Student: The target is a bacterial DUF493 domain-containing protein, or one domain of it: MQMIFDSENNKPQIIYPCKWSYKIIGTNIQQMITAVEEIVKDLEYDLTPSNISRRGKYFSLNVNVIVPSEIVRNLIFQNLSKHSAINFVI

The starting antibody Fv is: VH: EVQLVQSGAEVKKPGESLKISCKGSGYTTKHSPIGWVRQMPGKGLEWMGDIDQALSKTWYSEKFKVQVTISADKSISTAYLQWSSLKASDTAMYYCARLRNPFGTDYSYWGQGTLVTVSS VL: DIVMTQTPLSLSVTPGQPASISCRSSQSLVDDDGDNLLHWYLQKPGQSPQLLIYEASNRFEGVPDRFSGSGSGTDFTLKISRVEAEDVGVYYCMQGYEDPYTFGQGTKVEIK

A model of the two together, with the target as the first chain:
């Protein structure tokens, strides 16, 4: 992810396209993978294995996507968040 | 945005029942476990248990497993802590708290507390 | 049950000076991923606990950068680089490694 600082505000600005990471949490790993494929289908992405929760009920996956804009980045977040296979998006 | 609002303070007598509540807000359909933590007057914090509504599962500290019932109503985003018969030793502040996410074990959001006073 | 031992139990600090609080667990808190399931909370007078540090070293959103956590396994430290008046209260460590989750006894921090 590439960022620059806005000299007036001393805040980083994100340069697109960039690699953006989401962490998704759910109870069925196969359904979670399918959901990701549906949502990011035409973009460059990969899934990095993550973990099973300590109580063994939740799975997490890292979803790394090359996003072309802030609009697409936010749309992916929204679509992941509302998908029935996904309990939480970080 | 996420808030936990607990029911008000209670003054009770030994032997009475009580059910206190913890209502979450922030218009989310995504749930994270809610835990209950006791703080006796002038004392530290004690974990009582968690409820995970998404899994329909409850975990209890063995110390509290017989003493209280933890439950929830998904339709109104509310968790409950309940006693069937209060004792004077139940006098304490009770906090509800929400895990940051279902994967972690840290509580990032806390209710304001419910003071329960049990005296004859 | 995992016993959490905090030292000191009370700390009186001149404003602007550093403070350091130790938390030791009776067993390792490292999970299968290498994460330390040790968390720090502050309870200000008359308030609910608030999360400061999760998983030993991660500062929660909105927590000032003068707070830092370190340590691994059984030995953990919370540091406040310059104590301010708003930092007074009782600091608790908590393990989330196994049920029942347990807290340290608390460290009361006061301004001198």
């Amino acid at each position: 992810m590439q960022m620059i600082f806005d000299s007036e505000n001393n805040k980083p600005q994100i340069i697109y396209p960039c690699k953006w990471s989401y962490k998704i949490i759910g109870t069925n790993i196969q359904q979670m993978i399918t959901a990701v494929e549906e949502i990011v289908k035409d973009l460059e992405y990969d899934l990095t294995p993550s973990n099973i929760s300590r109580r063994g009920k939740y799975f997490s996956l890292n979803v790394n996507v090359i996003v072309p804009s802030e609009i697409v980045r936010n749309l992916i977040f929204q679509n992941l968040s509302k998908h029935s296979a996904i309990n939480f998006v970080i | 945005e996420v808030q936990l609002v607990q029911s008000g303070a209670e003054v009770k007598k030994p032997g009475e029942s009580l059910k206190i509540s913890c209502k979450g807000s922030g218009y989310t359909t995504k749930h994270s476990p809610i835990g209950w933590v006791r703080q006796m007057p002038g004392k530290g914090l004690e974990w009582m248990g968690d409820i995970d509504q998404a899994l329909s599962k409850t975990w209890y500290s063995e110390k509290f497993k017989v003493q209280v019932t933890i439950s929830a109503d998904k339709s109104i985003s509310t968790a409950y802590l309940q006693w069937s018969s209060l004792k004077a030793s139940d006098t304490a502040m009770y906090y509800c708290a929400r895990l940051r996410n279902p994967f972690g074990t840290d509580y990032s959001y806390w209710g304001q507390g419910t003071l329960v006073t049990v005296s004859s | 049950d995992i016993v959490m031992t905090q030292t000191p139990l009370s700390l009186s600090v001149t404003p602007g000076q550093p403070a350091s609080i130790s938390c030791r667990s009776s067993q390792s808190l490292v999970d299968d991923d290498g994460d330390n399931l040790l968390h720090w909370y502050l309870q200000k007078p008359g308030q609910s606990p608030q999360l400061l540090i999760y998983e030993a070293s991660n500062r929660f959103e909105g927590v000032p950068d003068r707070f830092s956590g370190s340590g691994s396994g059984t030995d953990f430290t919370l540091k406040i680089s310059r104590v301010e008046a708003e930092d007074v209260g009782v600091y608790y460590c908590m393990q989330g490694y196994e049920d029942p989750y347990t807290f340290g006894q608390g460290t009361k921090v006061e301004i001198k």

Where is the site?

Tutor: With each chain numbered sequentially, it covers the target's loop from Asn51 to Lys57, strand residues including Ile25, Tyr58 and Phe88, and a stretch around His83. Every structure and binding outcome here is predicted, not measured.

Student: Is light-chain D33Y expected to enhance or reduce affinity?

Tutor: It is expected to enhance it greatly, and becomes the incumbent. The start has no reliable docking pose, whereas now Tyr33 in CDR-L1 lies against target Asn51 and Ile52 and hydrogen-bonds to the Ile52 backbone. A ring with a hydroxyl plausibly suits both jobs.

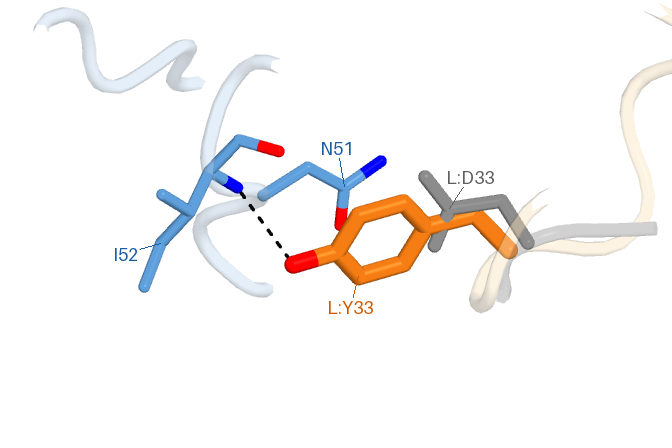
Light-chain D33Y beside Asn51 and Ile52, with the old side chain gray, the new one orange and target residues blue. The close-ups each come from a single predicted structure, whose polar contacts are dashed; the discussion ignores those that don't recur across predictions.

Student: Consider heavy-chain D50T + light-chain L37K. Does it raise, lower or preserve binding?

Tutor: It lowers predicted binding. Heavy-chain Asp50 forms a salt bridge with target Arg55, light-chain Leu37 rests against target Arg54, and neither replacement keeps a stable contact. Either loss could be responsible.

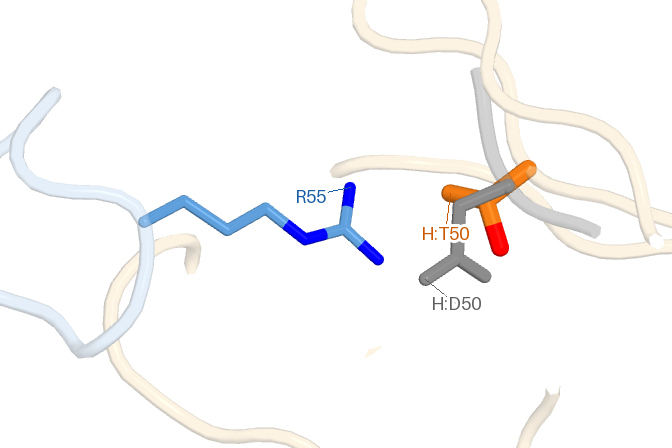
Heavy-chain D50T with target Arg55.

Student: How would binding shift with heavy-chain R100Y?

Tutor: It is predicted to weaken sharply. Both side chains only graze target Phe88, so the cause may be indirect: heavy-chain Asp50 loses its packing against target Arg55, and heavy-chain Pro102 against target Ile25.

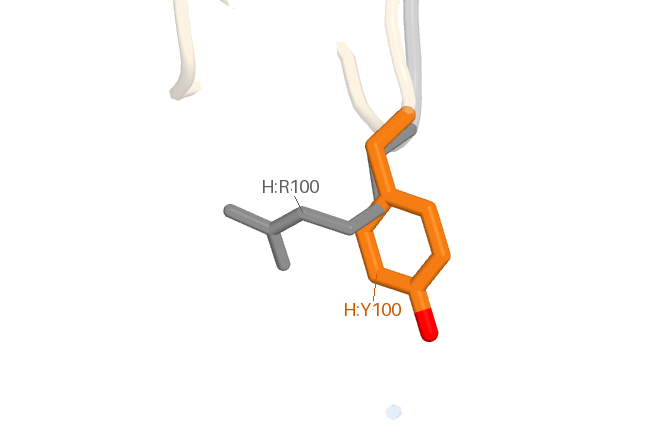
Heavy-chain R100Y, with no target residue near enough to draw.

Student: Is light-chain Y97D good or bad news for binding?

Tutor: Bad news: predicted binding suffers. Tyr97 in CDR-L3 holds target Arg54 through packing and a backbone hydrogen bond, while aspartate hardly reaches it. Light-chain Gly96 and Asp99 pick up that arginine, apparently without making up the loss.

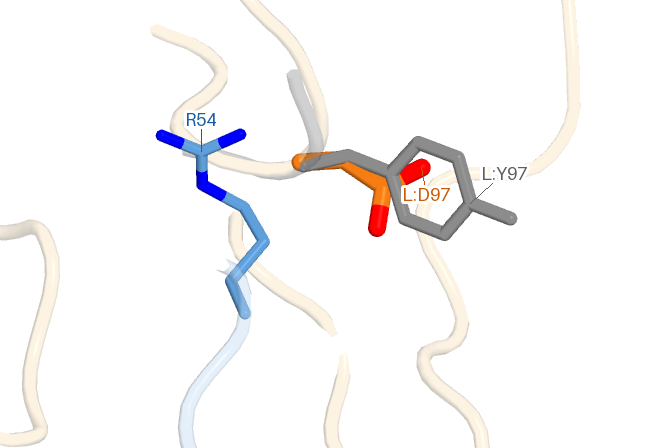
Light-chain Y97D with target Arg54.

Student: Characterise the outcome of heavy-chain L55K + R98S.

Tutor: Impaired binding is predicted. Leu55 in CDR-H2 lies against target Lys57 and Tyr58. Lysine keeps Tyr58 and bonds to the target's Gly56 backbone but leaves Lys57, perhaps through charge repulsion. Heavy-chain Ser98 also loses a faint contact with target Phe88, so the blame is unresolved.

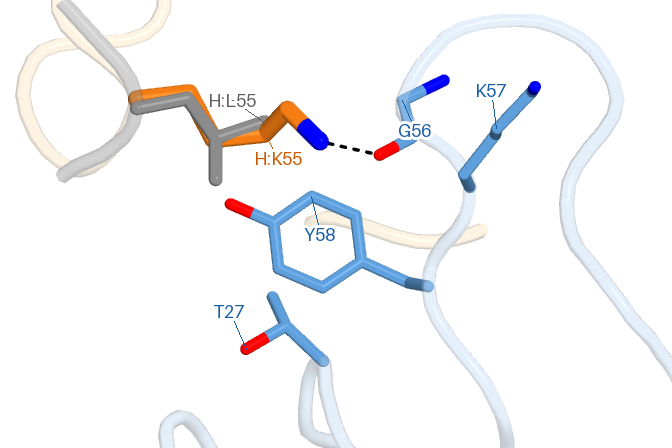
Heavy-chain L55K with target Thr27, Gly56, Lys57 and Tyr58.

Student: Is heavy-chain S32V expected to enhance or reduce affinity?

Tutor: It is expected to enhance it, and joins the incumbent. Serine in CDR-H1 only brushes target Phe88, while valine settles against the ring, probably a better nonpolar match. Heavy-chain Lys30 also trades its Phe88 contact for hydrogen bonds to the backbone of target His83 and Ile86.

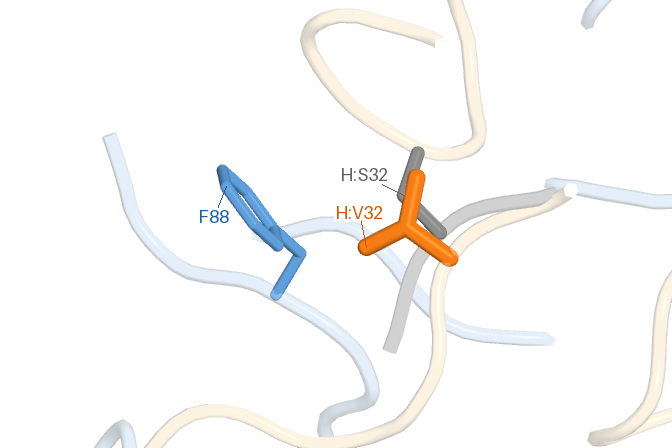
Heavy-chain S32V with target Phe88.

Student: Consider heavy-chain W59Y + light-chain L37D. Does it raise, lower or preserve binding?

Tutor: It lowers predicted binding severely, leaving no reliable pose. In the incumbent, heavy-chain Trp59 lies against target Arg55 and Lys57, and light-chain Leu37 against Arg54. These basic side chains have long carbon stems, which a smaller ring and an aspartate may cover poorly.

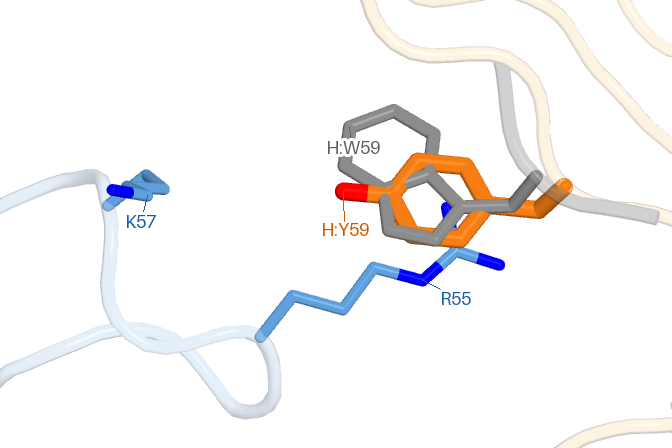
Heavy-chain W59Y with target Arg55 and Lys57.

Student: How would binding shift with light-chain Y97M?

Tutor: It is predicted to weaken. Methionine keeps neither tyrosine's close packing nor its backbone hydrogen bond with target Arg54, suggesting that hydrophobicity alone is insufficient here.

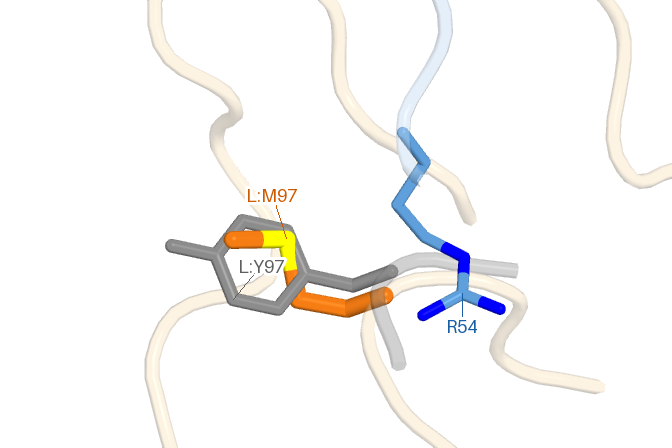
Light-chain Y97M with target Arg54.

Student: Is heavy-chain R98K + P102L good or bad news?

Tutor: Very bad news for predicted binding, with no trustworthy pose. In CDR-H3, Pro102 nestles among target Ile25, Tyr58 and Phe88, while Arg98 only skims Phe88. Losing proline's compact, rigid ring is the likelier cause, though the pair doesn't isolate it.

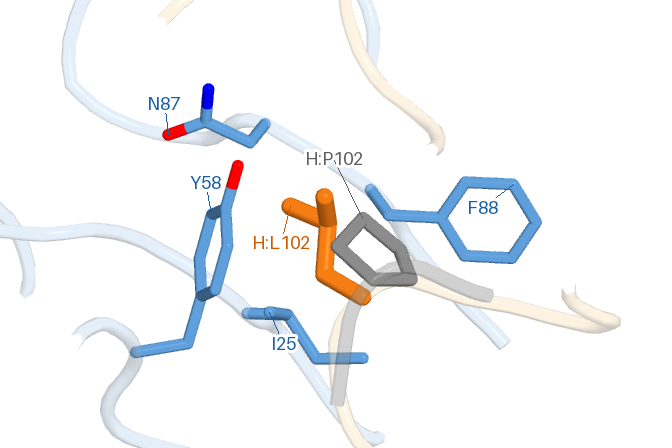
Heavy-chain P102L laid onto the earlier design's pose, with target Ile25, Tyr58, Asn87 and Phe88.

Student: Characterise the outcome of light-chain D99K.

Tutor: Greatly impaired binding is predicted, and the docking becomes uncertain. Asp99 in CDR-L3 forms a salt bridge with target Arg55, so reversing the charge probably turns attraction into repulsion.

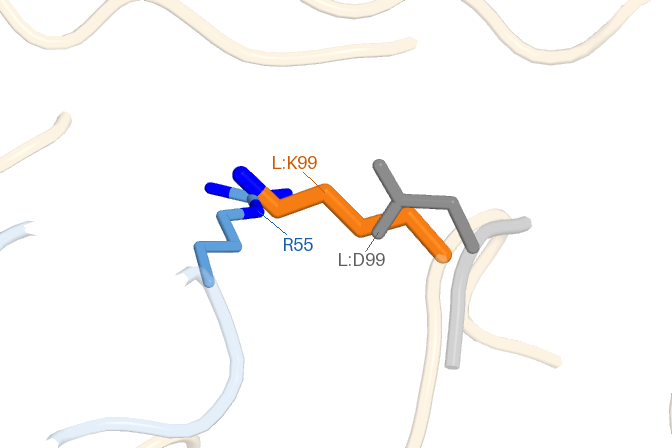
Light-chain D99K laid onto the earlier design's pose, with target Arg55.

Student: Is heavy-chain K30Y + light-chain Y97A expected to enhance or reduce affinity?

Tutor: It is expected to reduce it. Heavy-chain Tyr30 loses lysine's bonds to the backbone of target His83 and Ile86, and light-chain Ala97 scarcely meets target Arg54. Other light-chain residues engage that arginine, but seemingly don't compensate.

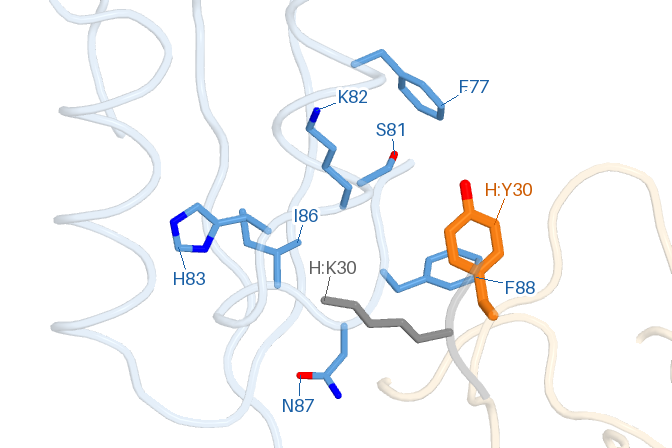
Heavy-chain K30Y with target residues including His83, Ile86, Asn87 and Phe88.

Student: Consider light-chain Y33D. Does it raise, lower or preserve binding?

Tutor: It lowers predicted binding. The restored aspartate still touches target Asn51, but both the packing and the hydrogen bond with Ile52 disappear. That suggests Ile52 accounts for much of tyrosine's value.

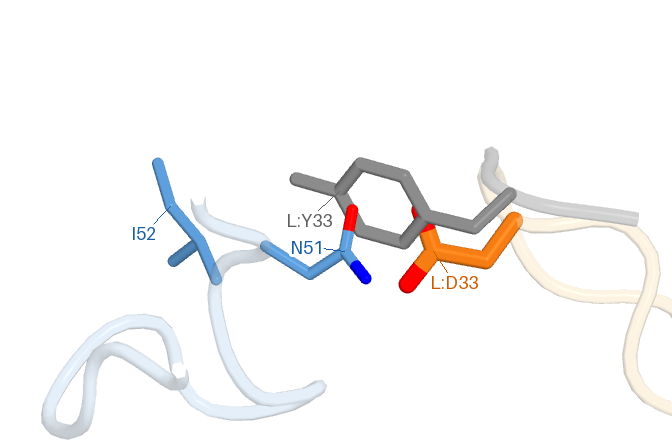
Light-chain Y33D with target Asn51 and Ile52.

Student: How would binding shift with heavy-chain F103M + S108A?

Tutor: It is predicted to strengthen, and both edits enter the incumbent. Met103 in CDR-H3 touches the same target residues as phenylalanine: Ile25, Asn51 to Ser53, and Tyr58 to Ser60. Heavy-chain position 108 has no stable contact either way. Flexible methionine might fit better, but the contacts don't explain the gain or assign it to either edit.

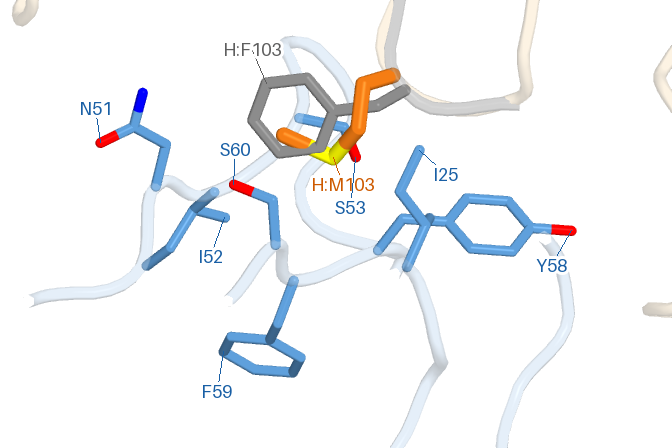
Heavy-chain F103M with target Ile25, Asn51 to Ser53, and Tyr58 to Ser60.

Student: Is heavy-chain D52Y + light-chain Y33D good or bad news?

Tutor: Bad news: predicted binding falls steeply, and no dependable pose remains. The pair removes heavy-chain Asp52, which touches and hydrogen-bonds to target Tyr58, along with light-chain Tyr33's hold on target Ile52. Y33D alone is milder in the previous incumbent, so the bulky heavy-chain Tyr52 probably adds harm.

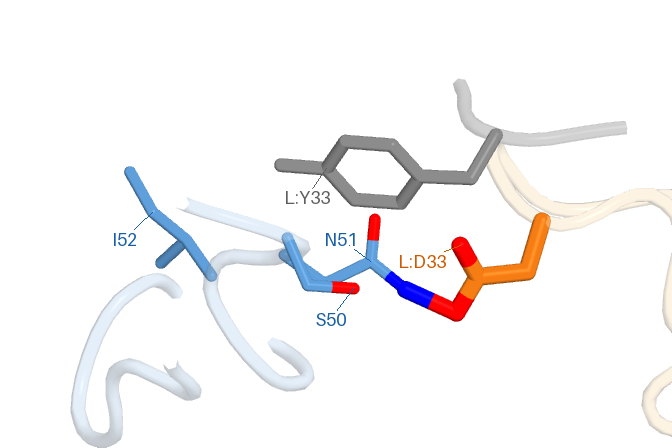
Light-chain Y33D with target Ser50, Asn51 and Ile52.

Student: Characterise the outcome of heavy-chain L55S.

Tutor: Strongly impaired binding is predicted. Serine hydrogen-bonds to target Lys57, and heavy-chain Asp52 gains a salt bridge to it, but leucine's packing against target Lys57 and Tyr58 is gone. Nonpolar coverage seems worth more here than added polar bonds.

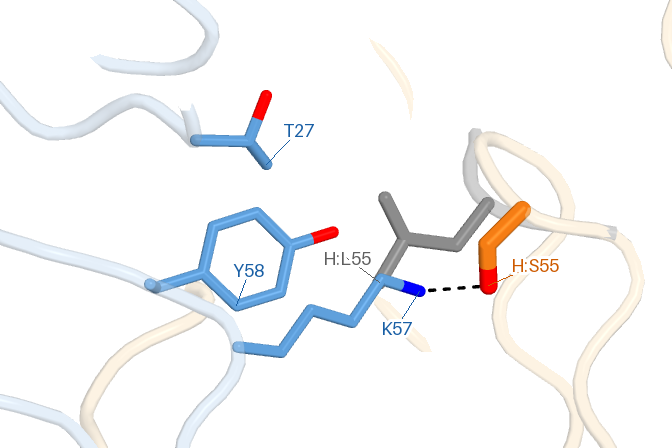
Heavy-chain L55S with target Thr27, Lys57 and Tyr58.

Student: Is heavy-chain L55D + light-chain D99Y expected to enhance or reduce affinity?

Tutor: It is expected to reduce it greatly. Heavy-chain Asp55 swaps leucine's packing for a salt bridge to target Lys57, while light-chain Tyr99 touches target Arg55 without aspartate's salt bridge. Single edits at both positions also hurt, so both may contribute.

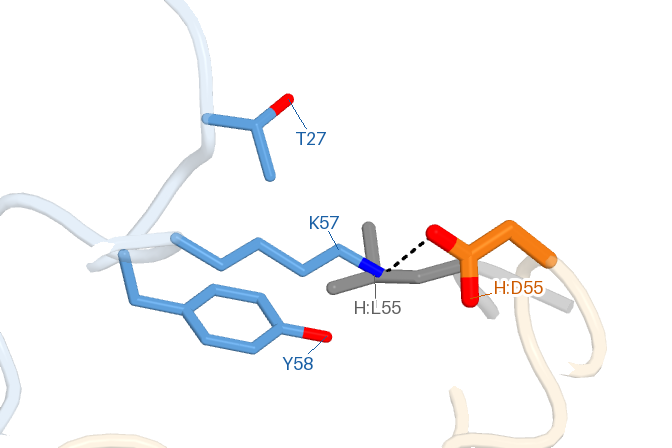
Heavy-chain L55D with target Thr27, Lys57 and Tyr58.

Student: Consider heavy-chain K30F. Does it raise, lower or preserve binding?

Tutor: It lowers predicted binding. Lysine bonds to the backbone of target His83 and Ile86 and leans on Asn87. Phenylalanine, like tyrosine, finds no lasting contact, suggesting that this spot needs a long, flexible hydrogen-bond donor.

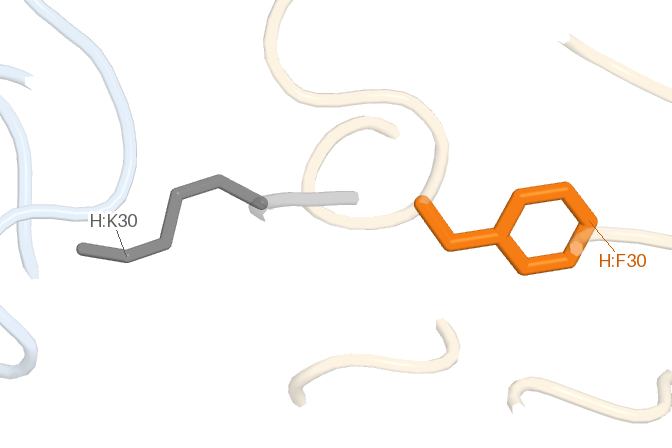
Heavy-chain K30F, with the old binder laid onto the new pose and no target residue near enough to draw.

Student: How would binding shift with light-chain Y97T?

Tutor: It is predicted to stay about the same, so the incumbent stands. Threonine loses the packing against target Arg54 but keeps the backbone hydrogen bond, while light-chain Asp99 and Tyr101 gain contacts with that arginine. Aspartate, methionine and alanine all lose this position's bond, which may explain the difference.

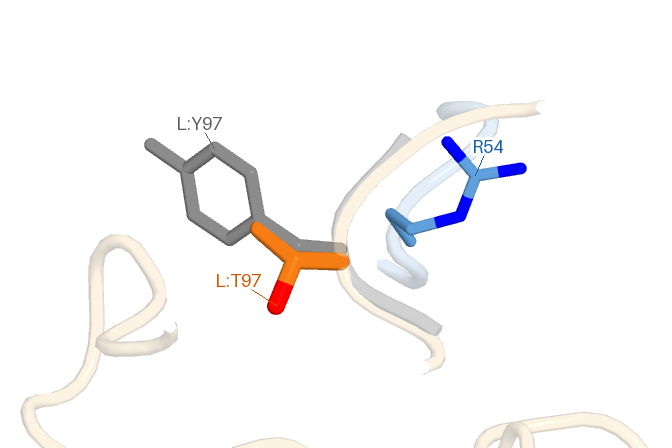
Light-chain Y97T with target Arg54.

Student: Which variant ranks best overall?

Tutor: The one carrying light-chain D33Y and heavy-chain S32V + F103M + S108A. It has a confidently modelled interface and far better predicted binding than the start: VH: EVQLVQSGAEVKKPGESLKISCKGSGYTTKHVPIGWVRQMPGKGLEWMGDIDQALSKTWYSEKFKVQVTISADKSISTAYLQWSSLKASDTAMYYCARLRNPMGTDYAYWGQGTLVTVSS VL: DIVMTQTPLSLSVTPGQPASISCRSSQSLVDDYGDNLLHWYLQKPGQSPQLLIYEASNRFEGVPDRFSGSGSGTDFTLKISRVEAEDVGVYYCMQGYEDPYTFGQGTKVEIK

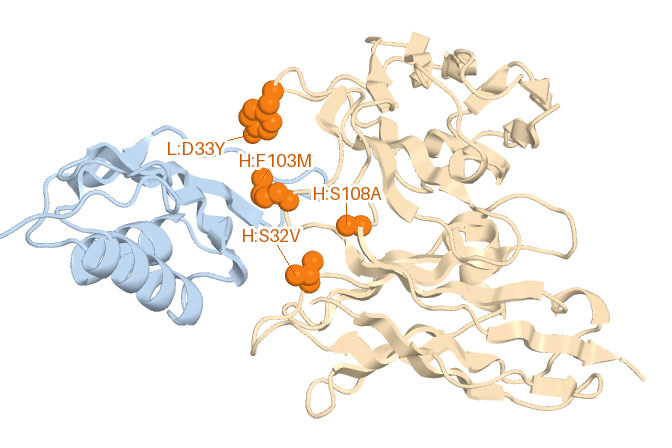
The final complex, with the target pale blue, the binder pale orange and side chains that differ from the start as orange spheres.

Student: What does this target want from a binder?

Tutor: The predictions favor nonpolar packing over target Ile25, Tyr58 and Phe88, supplied by heavy-chain Val32, Leu55, Pro102 and Met103. Along the target's basic loop, they favor acids facing Arg55, namely light-chain Asp99 and probably heavy-chain Asp50, with heavy-chain Trp59 and light-chain Leu37 covering the long side chains.

They also favor well-placed hydrogen bonds: light-chain Tyr33 to target Ile52, heavy-chain Lys30 to target His83 and Ile86, heavy-chain Asp52 to target Tyr58, and light-chain Tyr97 or Thr97 to target Arg54. They argue against reversing light-chain Asp99's charge, placing aromatics at heavy-chain 30 or tyrosine at heavy-chain 100, and trading heavy-chain Leu55's packing for polar contacts.